Changing an antibody Fv against the bacterial polyketide biosynthesis acyl-carrier-protein AcpK

AcpK target: MKREEILPLIHEAIVEVLPELDGHDFQETDSLDALGANSMDRAEIVMIVLEAMNLEIPLVDTFGPQNLGELARHLADKTAVAR

Starting Fv, numbered sequentially along each chain: VH: EVQLVQSGAEVKKPGESLKISCKGSGYTSKYTLIGWVRQMPGKGLEWMGIIELEDSLIRYSPSFQGQVTISADKSISTAYLQWSSLKASDTAMYYCARRELKLAALAFWGQGTLVTVSS VL: DIVMTQSPDSLAVSLGERATINCKSSQSLKLRLNGKNRLAWYQQKPGQPPKLLIYWASTRASGVPDRFSGSGSGTDFTLTISSLQAEDVAVYYCQQGRFLPYTFGQGTKVEIK

Predicted complex (target, then binder):
């Protein structure tokens, strides 16, 4: 999957976990922390995205990205390696 | 393999304090979610609350908010359940269980700690 | 809080026969994004801690015999034991895992008839 396809999955997963953000205008430079996600929320959000991507990687392999854009690119790179 | 080992059975009197433990092995503390479940004698399972070990972020069931304290020491992979003043109605089996995010379920369970509170 | 209601409260089933347990949630457990239902089933044998049987409504946990199956979606879920064995005598619980607090059903006791 390409990062442009992953960004909408991330946005929808955020809303699944933090419904107060429904209708929020997400930016690629947003961080999950700044949006109000704690570490429990982040873990849930990323797991929902991995499930939607059908990507079976350890959660620890999703660490490092500082914003939504970086997260989308990181996960896109993981789909190329997993294949 | 993931294992959760709980502290031993307790016999207490009303008004006494108690802290029981749940020590995990075979996993890291990052994104580790430990839940506590009460089972009163002859009754069903009741979800009490959950703690995330990395940040010590705690969520309680409303029925248990203010009734117990959940805490953790991530350096030894241990979660705790604590009462400041036990009541006879606190007599129950208490389980800890690890929520697996990939399964959205309590996949690994401790053996249980029986707490008996009687005068 | 999401209310989880099981039926029946107890049932007696002959060895080798089918046991069926229903679980209803007060709200949908189906995630919009991936269509997966955050519903789990647990088995608790006498004197033992609970054991995970089924997650995502229909996926068997590791080591669970294939006579156990889960089905349903949204608010209505079913646990089926296709051919009851003596070791299946237990109390069975459903639990929702979508919204905190992650509530359990009241339990269903399964016995040999």
């Amino acid at each position: 999957m390409k990062r442009e396809e992953i960004l909408p999955l991330i946005h929808e997963a955020i809303v699944e976990v933090l419904p107060e953000l429904d209708g929020h205008d997400f930016q690629e430079t947003d961080s999950l922390d700044a949006l109000g996600a704690n570490s429990m929320d982040r873990a849930e959000i990323v797991m929902i995205v991995l499930e939607a991507m059908n990507l079976e990687i350890p959660l620890v392999d999703t660490f490092g990205p500082q914003n939504l854009g970086e997260l989308a690119r990181h996960l896109a790179d993981k789909t190329a390696v997993a294949r | 393999e993931v294992q959760l080992v709980q502290s031993g059975a307790e016999v207490k009197k009303p008004g006494e304090s108690l802290k029981i433990s749940c020590k995990g092995s075979g996993y890291t503390s990052k994104y580790t979610l430990i839940g506590w479940v009460r089972q009163m004698p002859g009754k069903g399972l009741e979800w009490m609350g959950i703690i995330e070990l990395e940040d010590s972020l705690i969520r309680y069931s409303p029925s248990f908010q203010g009734q117990v304290t959940i805490s953790a020491d991530k350096s030894i992979s241990t979660a705790y359940l604590q009462w400041s003043s036990l009541k006879a109605s606190d007599t129950a089996m208490y389980y800890c269980a690890r929520r697996e995010l990939k399964l959205a379920a309590l996949a690994f369970w401790g053996q249980g700690t029986l707490v008996t509170v009687s005068s | 809080d999401i209310v989880m209601t099981q039926s029946p409260d107890s049932l007696a089933v002959s060895l080798g026969e089918r046991a069926t347990i229903n679980c209803k949630s007060s709200q949908s457990l189906k995630l919009r994004l991936n269509g997966k239902n955050r519903l789990a089933w647990y088995q608790q044998k006498p004197g033992q801690p609970p054991k995970l049987l089924i997650y995502w409504a229909s996926t068997r946990a590791s080591g669970v015999p294939d006579r156990f199956s889960g089905s349903g979606s949204g608010t209505d879920f079913t646990l089926t034991i296709s051919s009851l064995q003596a070791e299946d005598v237990a109390v069975y619980y459903c639990q929702q895992g979508r919204f905190l607090p992650y509530t359990f059903g009241q339990g269903t006791k399964v016995e040999i008839k």

All structures and binding effects here are model predictions, and experiments might show otherwise.

1. With heavy Y31→L, L57→P and R99→Y plus light L31→I, affinity will probably decrease. Heavy L31 keeps target A43 but misses L59 and F63, heavy Y99 gives up arginine's salt bridge to target E44, and light I31 only grazes target E16 and I48. A new bridge from heavy R59 to target D41 apparently cannot compensate, so the starting design remains the parent.

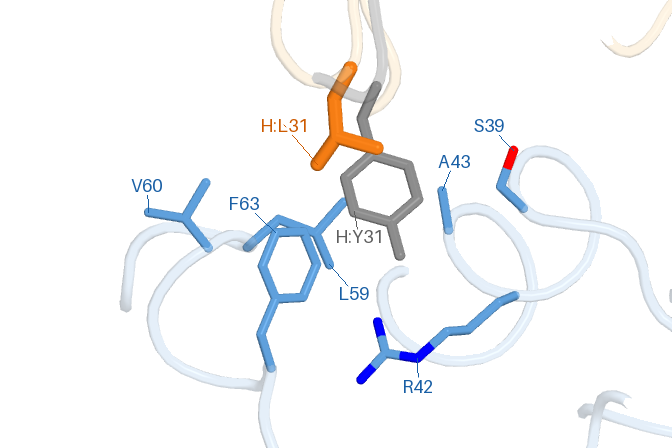
Heavy Y31→L near target A43, L59 and F63, with the old side chain gray, the new one orange and the target blue. Here and below, any dashes link polar atoms that lie close in one sampled model; the description keeps to bonds found in a majority of the models.

2. Two changes are made, heavy L101→I and light N34→D, and the predicted outcome is a decline in binding. The pose shifts, taking heavy 101 from target E44 and M47 to L50 and E51. Light D34 loses asparagine's hydrogen bond to target E51, plausibly because the two acids repel.

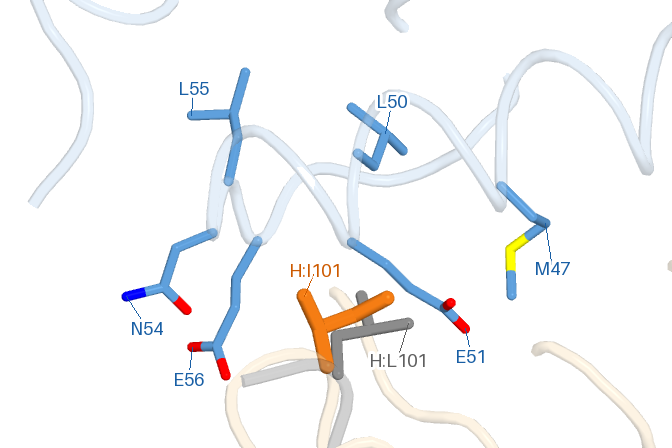
Heavy L101→I near target M47, L50 and E51, with the old binder laid onto the new pose.

3. This variant models heavy L33→I with light L31→M, and it appears to impair binding. Methionine preserves the contacts with target E16 and I48, but heavy I33 hardly reaches target M40, which heavy L57 also releases. Even a leucine isomer may fit poorly, since isoleucine branches closer to the backbone.

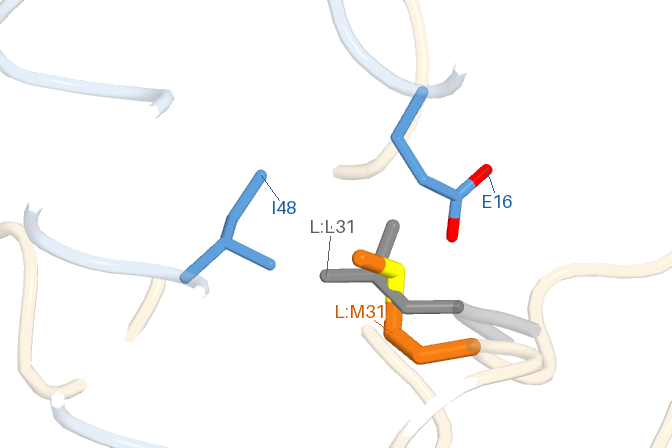
Light L31→M beside target E16 and I48.

4. The expectation is that heavy I50→N, E52→D, D55→W and L101→N greatly weaken binding. The variant cannot be placed reliably, so any explanation rests on the parent. There, heavy I50 and L101 lie against target M40 and M47, nonpolar surfaces that asparagine should suit poorly.

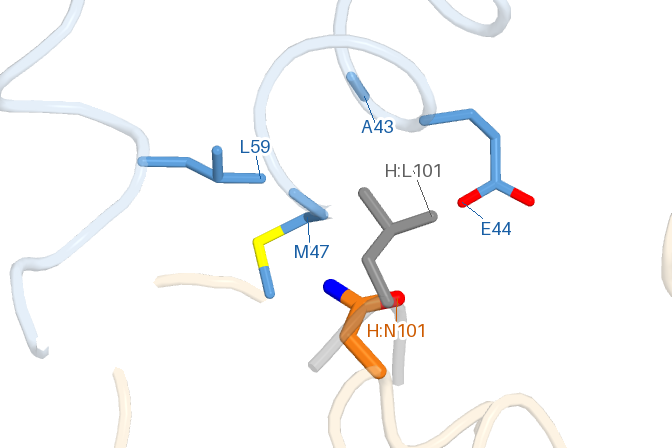
Heavy L101→N with target A43, E44, M47 and L59.

5. With heavy K30→V and light F99→R, affinity will probably increase. Lysine only brushed target F63, whereas valine nestles against both V60 and F63. Light F99 had no stable contact, but arginine hydrogen-bonds to the backbone of target E16 and rests on P19. Either change could be responsible, and both enter the new parent.

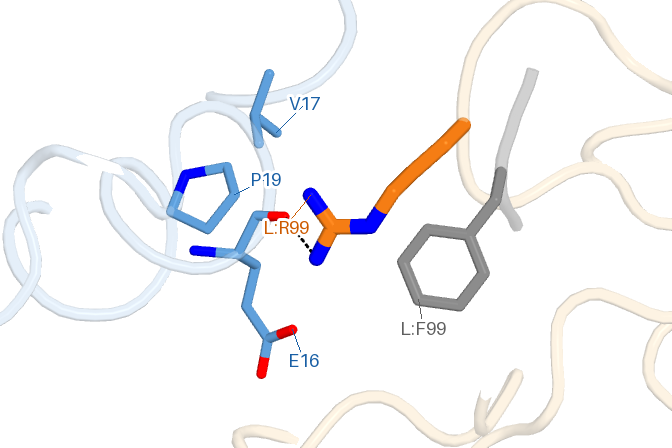
Light F99→R beside target E16, V17 and P19.

6. The next changes are heavy Y31→M and R59→H, and the predicted outcome is about the same binding. Methionine only skims target S39, A43 and L59 and misses F63, suggesting that tyrosine's broader contact is dispensable. Heavy R59 had little contact to lose. The parent stays.

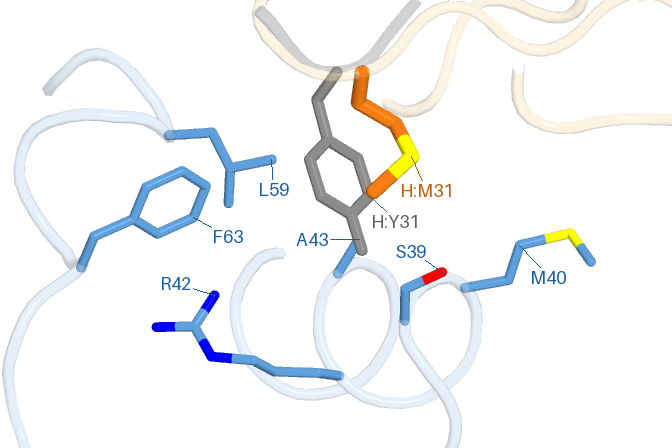
Heavy Y31→M near target S39, A43, L59 and F63.

7. Modeled here are heavy D55→S and light Y102→F, which appear to impair binding severely. Serine loses aspartate's hydrogen bond to target S39, and phenylalanine loses tyrosine's faint contact with target E44. Heavy K102 also leaves target M47. These polar groups may matter, though the contacts hardly explain so large a drop.

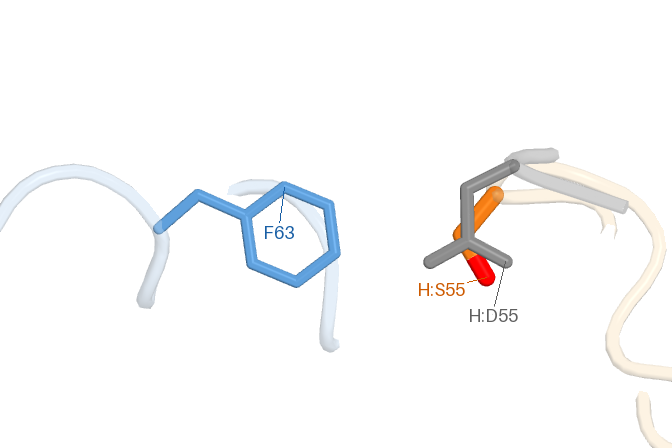
Heavy D55→S and target F63, with the old binder laid onto the new pose.

8. Heavy L33→I and E52→Y with light R32→F and R99→P are expected to weaken binding sharply. No dependable pose emerges. In the parent, light R32 pairs with target E12 and light R99 bonds to the backbone of target E16. Neither replacement side chain offers a charge or a hydrogen bond donor.

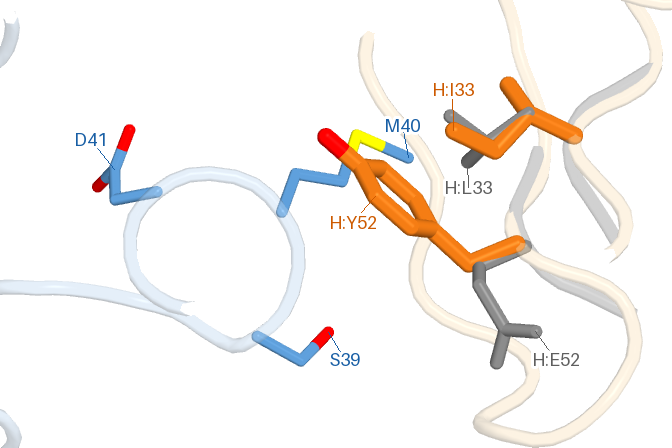
Heavy E52→Y and L33→I near target S39, M40 and D41, with the variant laid onto the parent's pose.

9. Given heavy L57→F and light L31→S, R32→E and R38→D, affinity will probably fall steeply. The binding arrangement becomes uncertain. The parent's light R32 bridges to target E12, and light R38 to target E44 and E51, so the charge reversals probably replace attraction with repulsion.

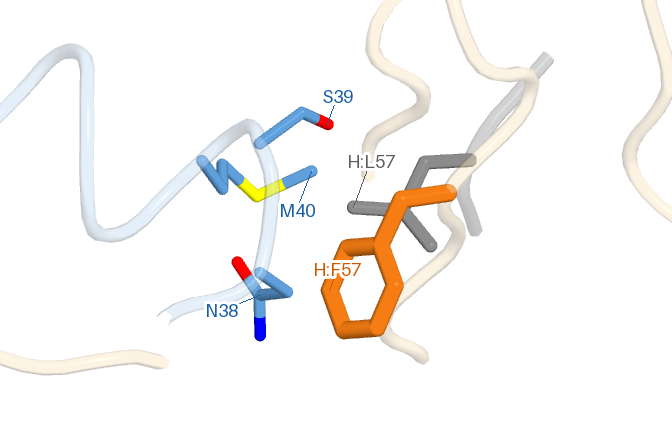
Heavy L57→F with target N38, S39 and M40.

10. The binder receives heavy I58→T and light N34→L, and the predicted outcome is an improvement. Light L34 trades the hydrogen bond to target E51 for packing against I48, E51 and A52. Heavy 58 has no lasting target contact in either form, making this nonpolar cover the likelier cause. Both changes join the parent.

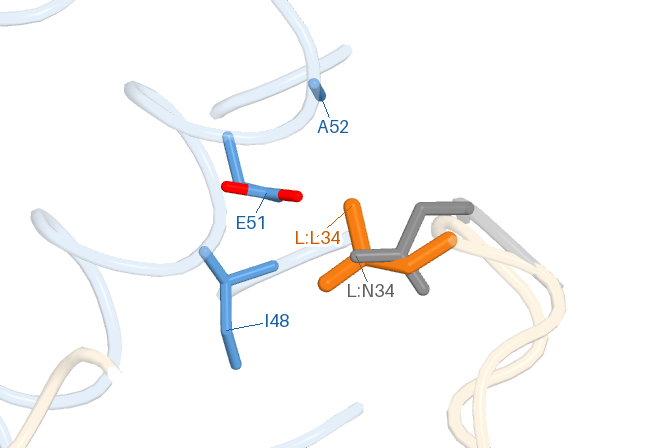
Light N34→L against target I48, E51 and A52.

11. This case models light L34→N and R99→F, which appear to impair binding. Asparagine recovers its bond to target E51 but surrenders the packing, while phenylalanine cannot donate arginine's hydrogen bonds to the backbone of target E16 and V17. These reversions support the value of the pair without separating their contributions.

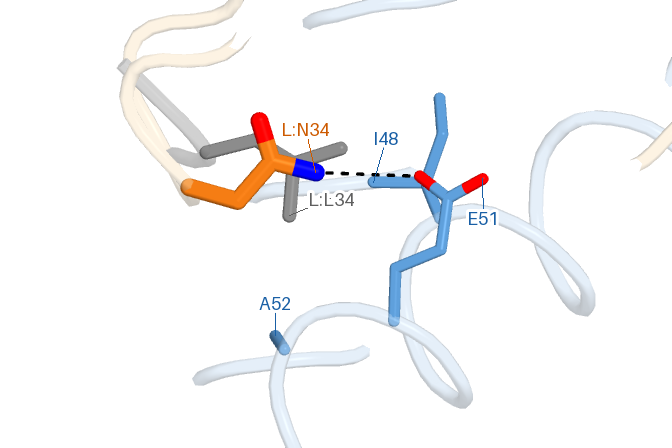
Light L34→N beside target I48, E51 and A52.

12. The prediction is that light L31→G and R32→Y weaken binding. Glycine has no side chain to cover target I48 and scarcely meets E16, and it may loosen the loop. Light Y32 keeps the backbone hydrogen bond to target E16 but removes a positive charge near this acid.

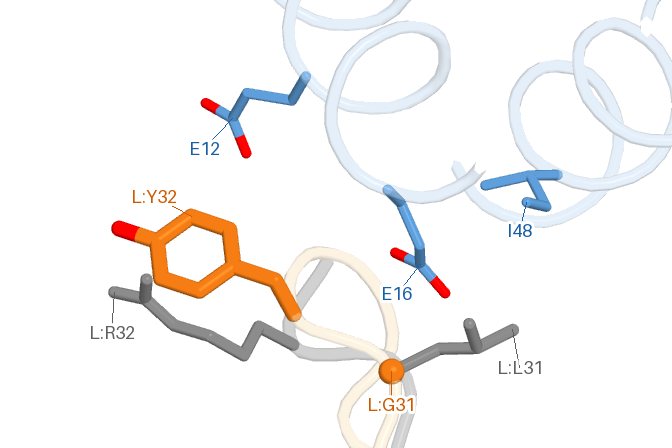
Light R32→Y and L31→G near target E12, E16 and I48.

13. With heavy L101→I and light R32→K, L34→N and R38→N, affinity will probably decrease greatly. Light N38 forfeits the salt bridge to target E44, and heavy I101 also leaves that residue, reaching L59 instead. Light N34 abandons target I48 and A52, while light K32 preserves its backbone bond. The losses around E44 and I48 plausibly add up.

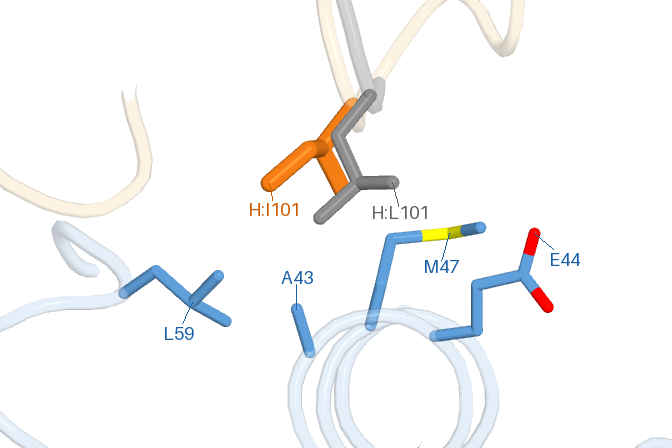
Heavy L101→I among target A43, E44, M47 and L59.

14. The changes are heavy E52→H and light R32→K, K36→R and R38→K, and the predicted outcome is stronger binding. Glutamate merely grazed target M40, whereas histidine hydrogen-bonds to target S39 and removes a negative charge facing an acidic target. The light changes conserve charge, keeping the backbone bond to target E16 and the bridges to E51 and E44. Light W56 also gains target M47 as heavy K102 leaves it. No change is isolated, and all four pass into the parent.

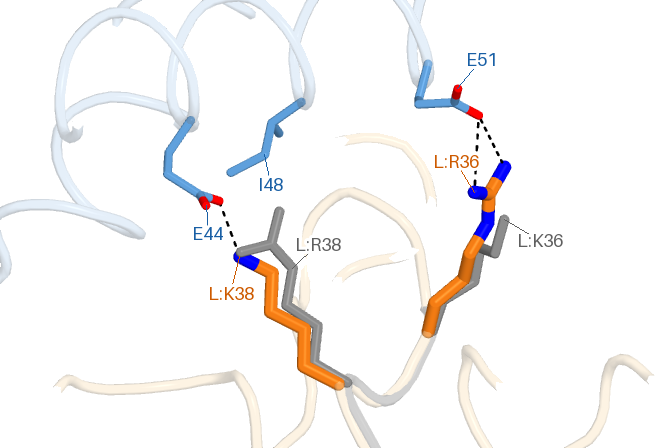
Light R38→K and K36→R near target E44, I48 and E51.

15. Here the model takes heavy Y31→K and L101→A, which appear to impair binding severely. Alanine keeps target M47 but falls short of A43 and E44. Lysine leaves target A43 and L59 for F63, while heavy V30 loses target V60 and F63. This nonpolar patch probably ends up poorly covered.

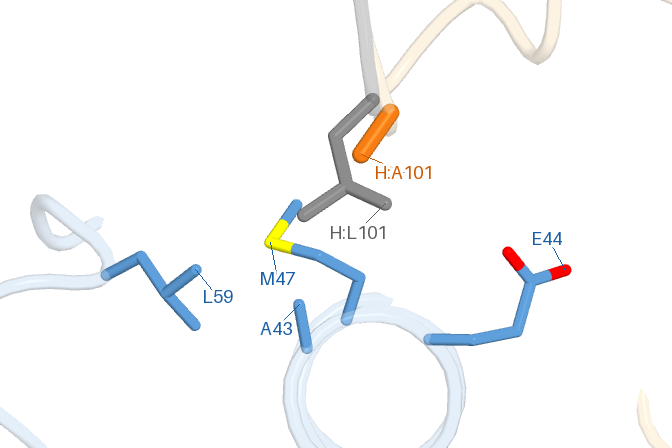
Heavy L101→A with target A43, E44, M47 and L59.

16. Heavy Y31→V and H52→N are expected to leave binding roughly unchanged. Valine holds target A43, heavy V30 picks up target L59, and asparagine preserves the hydrogen bond to target S39. Heavy R99 and L101 lose target E44 without an evident net cost. The parent stays.

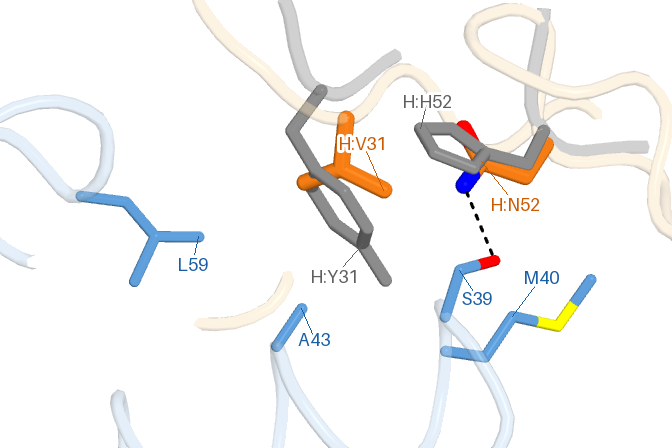
Heavy Y31→V and H52→N near target S39, M40, A43 and L59.

The best design is variant 14, predicted to bind far better than the start. It carries heavy K30→V, E52→H and I58→T and light R32→K, N34→L, K36→R, R38→K and F99→R.

Final sequence: VH: EVQLVQSGAEVKKPGESLKISCKGSGYTSVYTLIGWVRQMPGKGLEWMGIIHLEDSLTRYSPSFQGQVTISADKSISTAYLQWSSLKASDTAMYYCARRELKLAALAFWGQGTLVTVSS VL: DIVMTQSPDSLAVSLGERATINCKSSQSLKLKLLGRNKLAWYQQKPGQPPKLLIYWASTRASGVPDRFSGSGSGTDFTLTISSLQAEDVAVYYCQQGRRLPYTFGQGTKVEIK

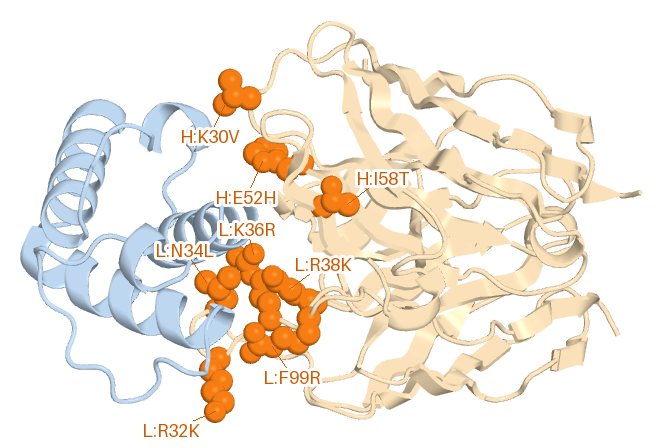
The final complex, with the target pale blue, the binder pale orange and side chains that differ from the start as orange spheres.

Against AcpK, the predictions favor positive side chains facing its glutamates: light R98 at target E16, light K38 and heavy R99 at E44, and light R36 at E51. Light R99 adds hydrogen bonds to the backbone of target E16 and V17, and heavy D55 and H52 bond to target S39, with asparagine apparently tolerated at heavy 52.

They also favor well-fitted nonpolar side chains: light L31, L33 and L34 around target I48, heavy L33, I50 and L57 around M40, heavy L101 across A43 and M47, and heavy V30 at V60 and F63. Heavy 31 seems to accept methionine or valine in place of tyrosine.

The predictions argue against acids facing the target's glutamates, neutralizing light 38, and replacing leucine at light 31 or heavy 33 and 101, even with isoleucine. Because every variant combines changes, these preferences remain inferences.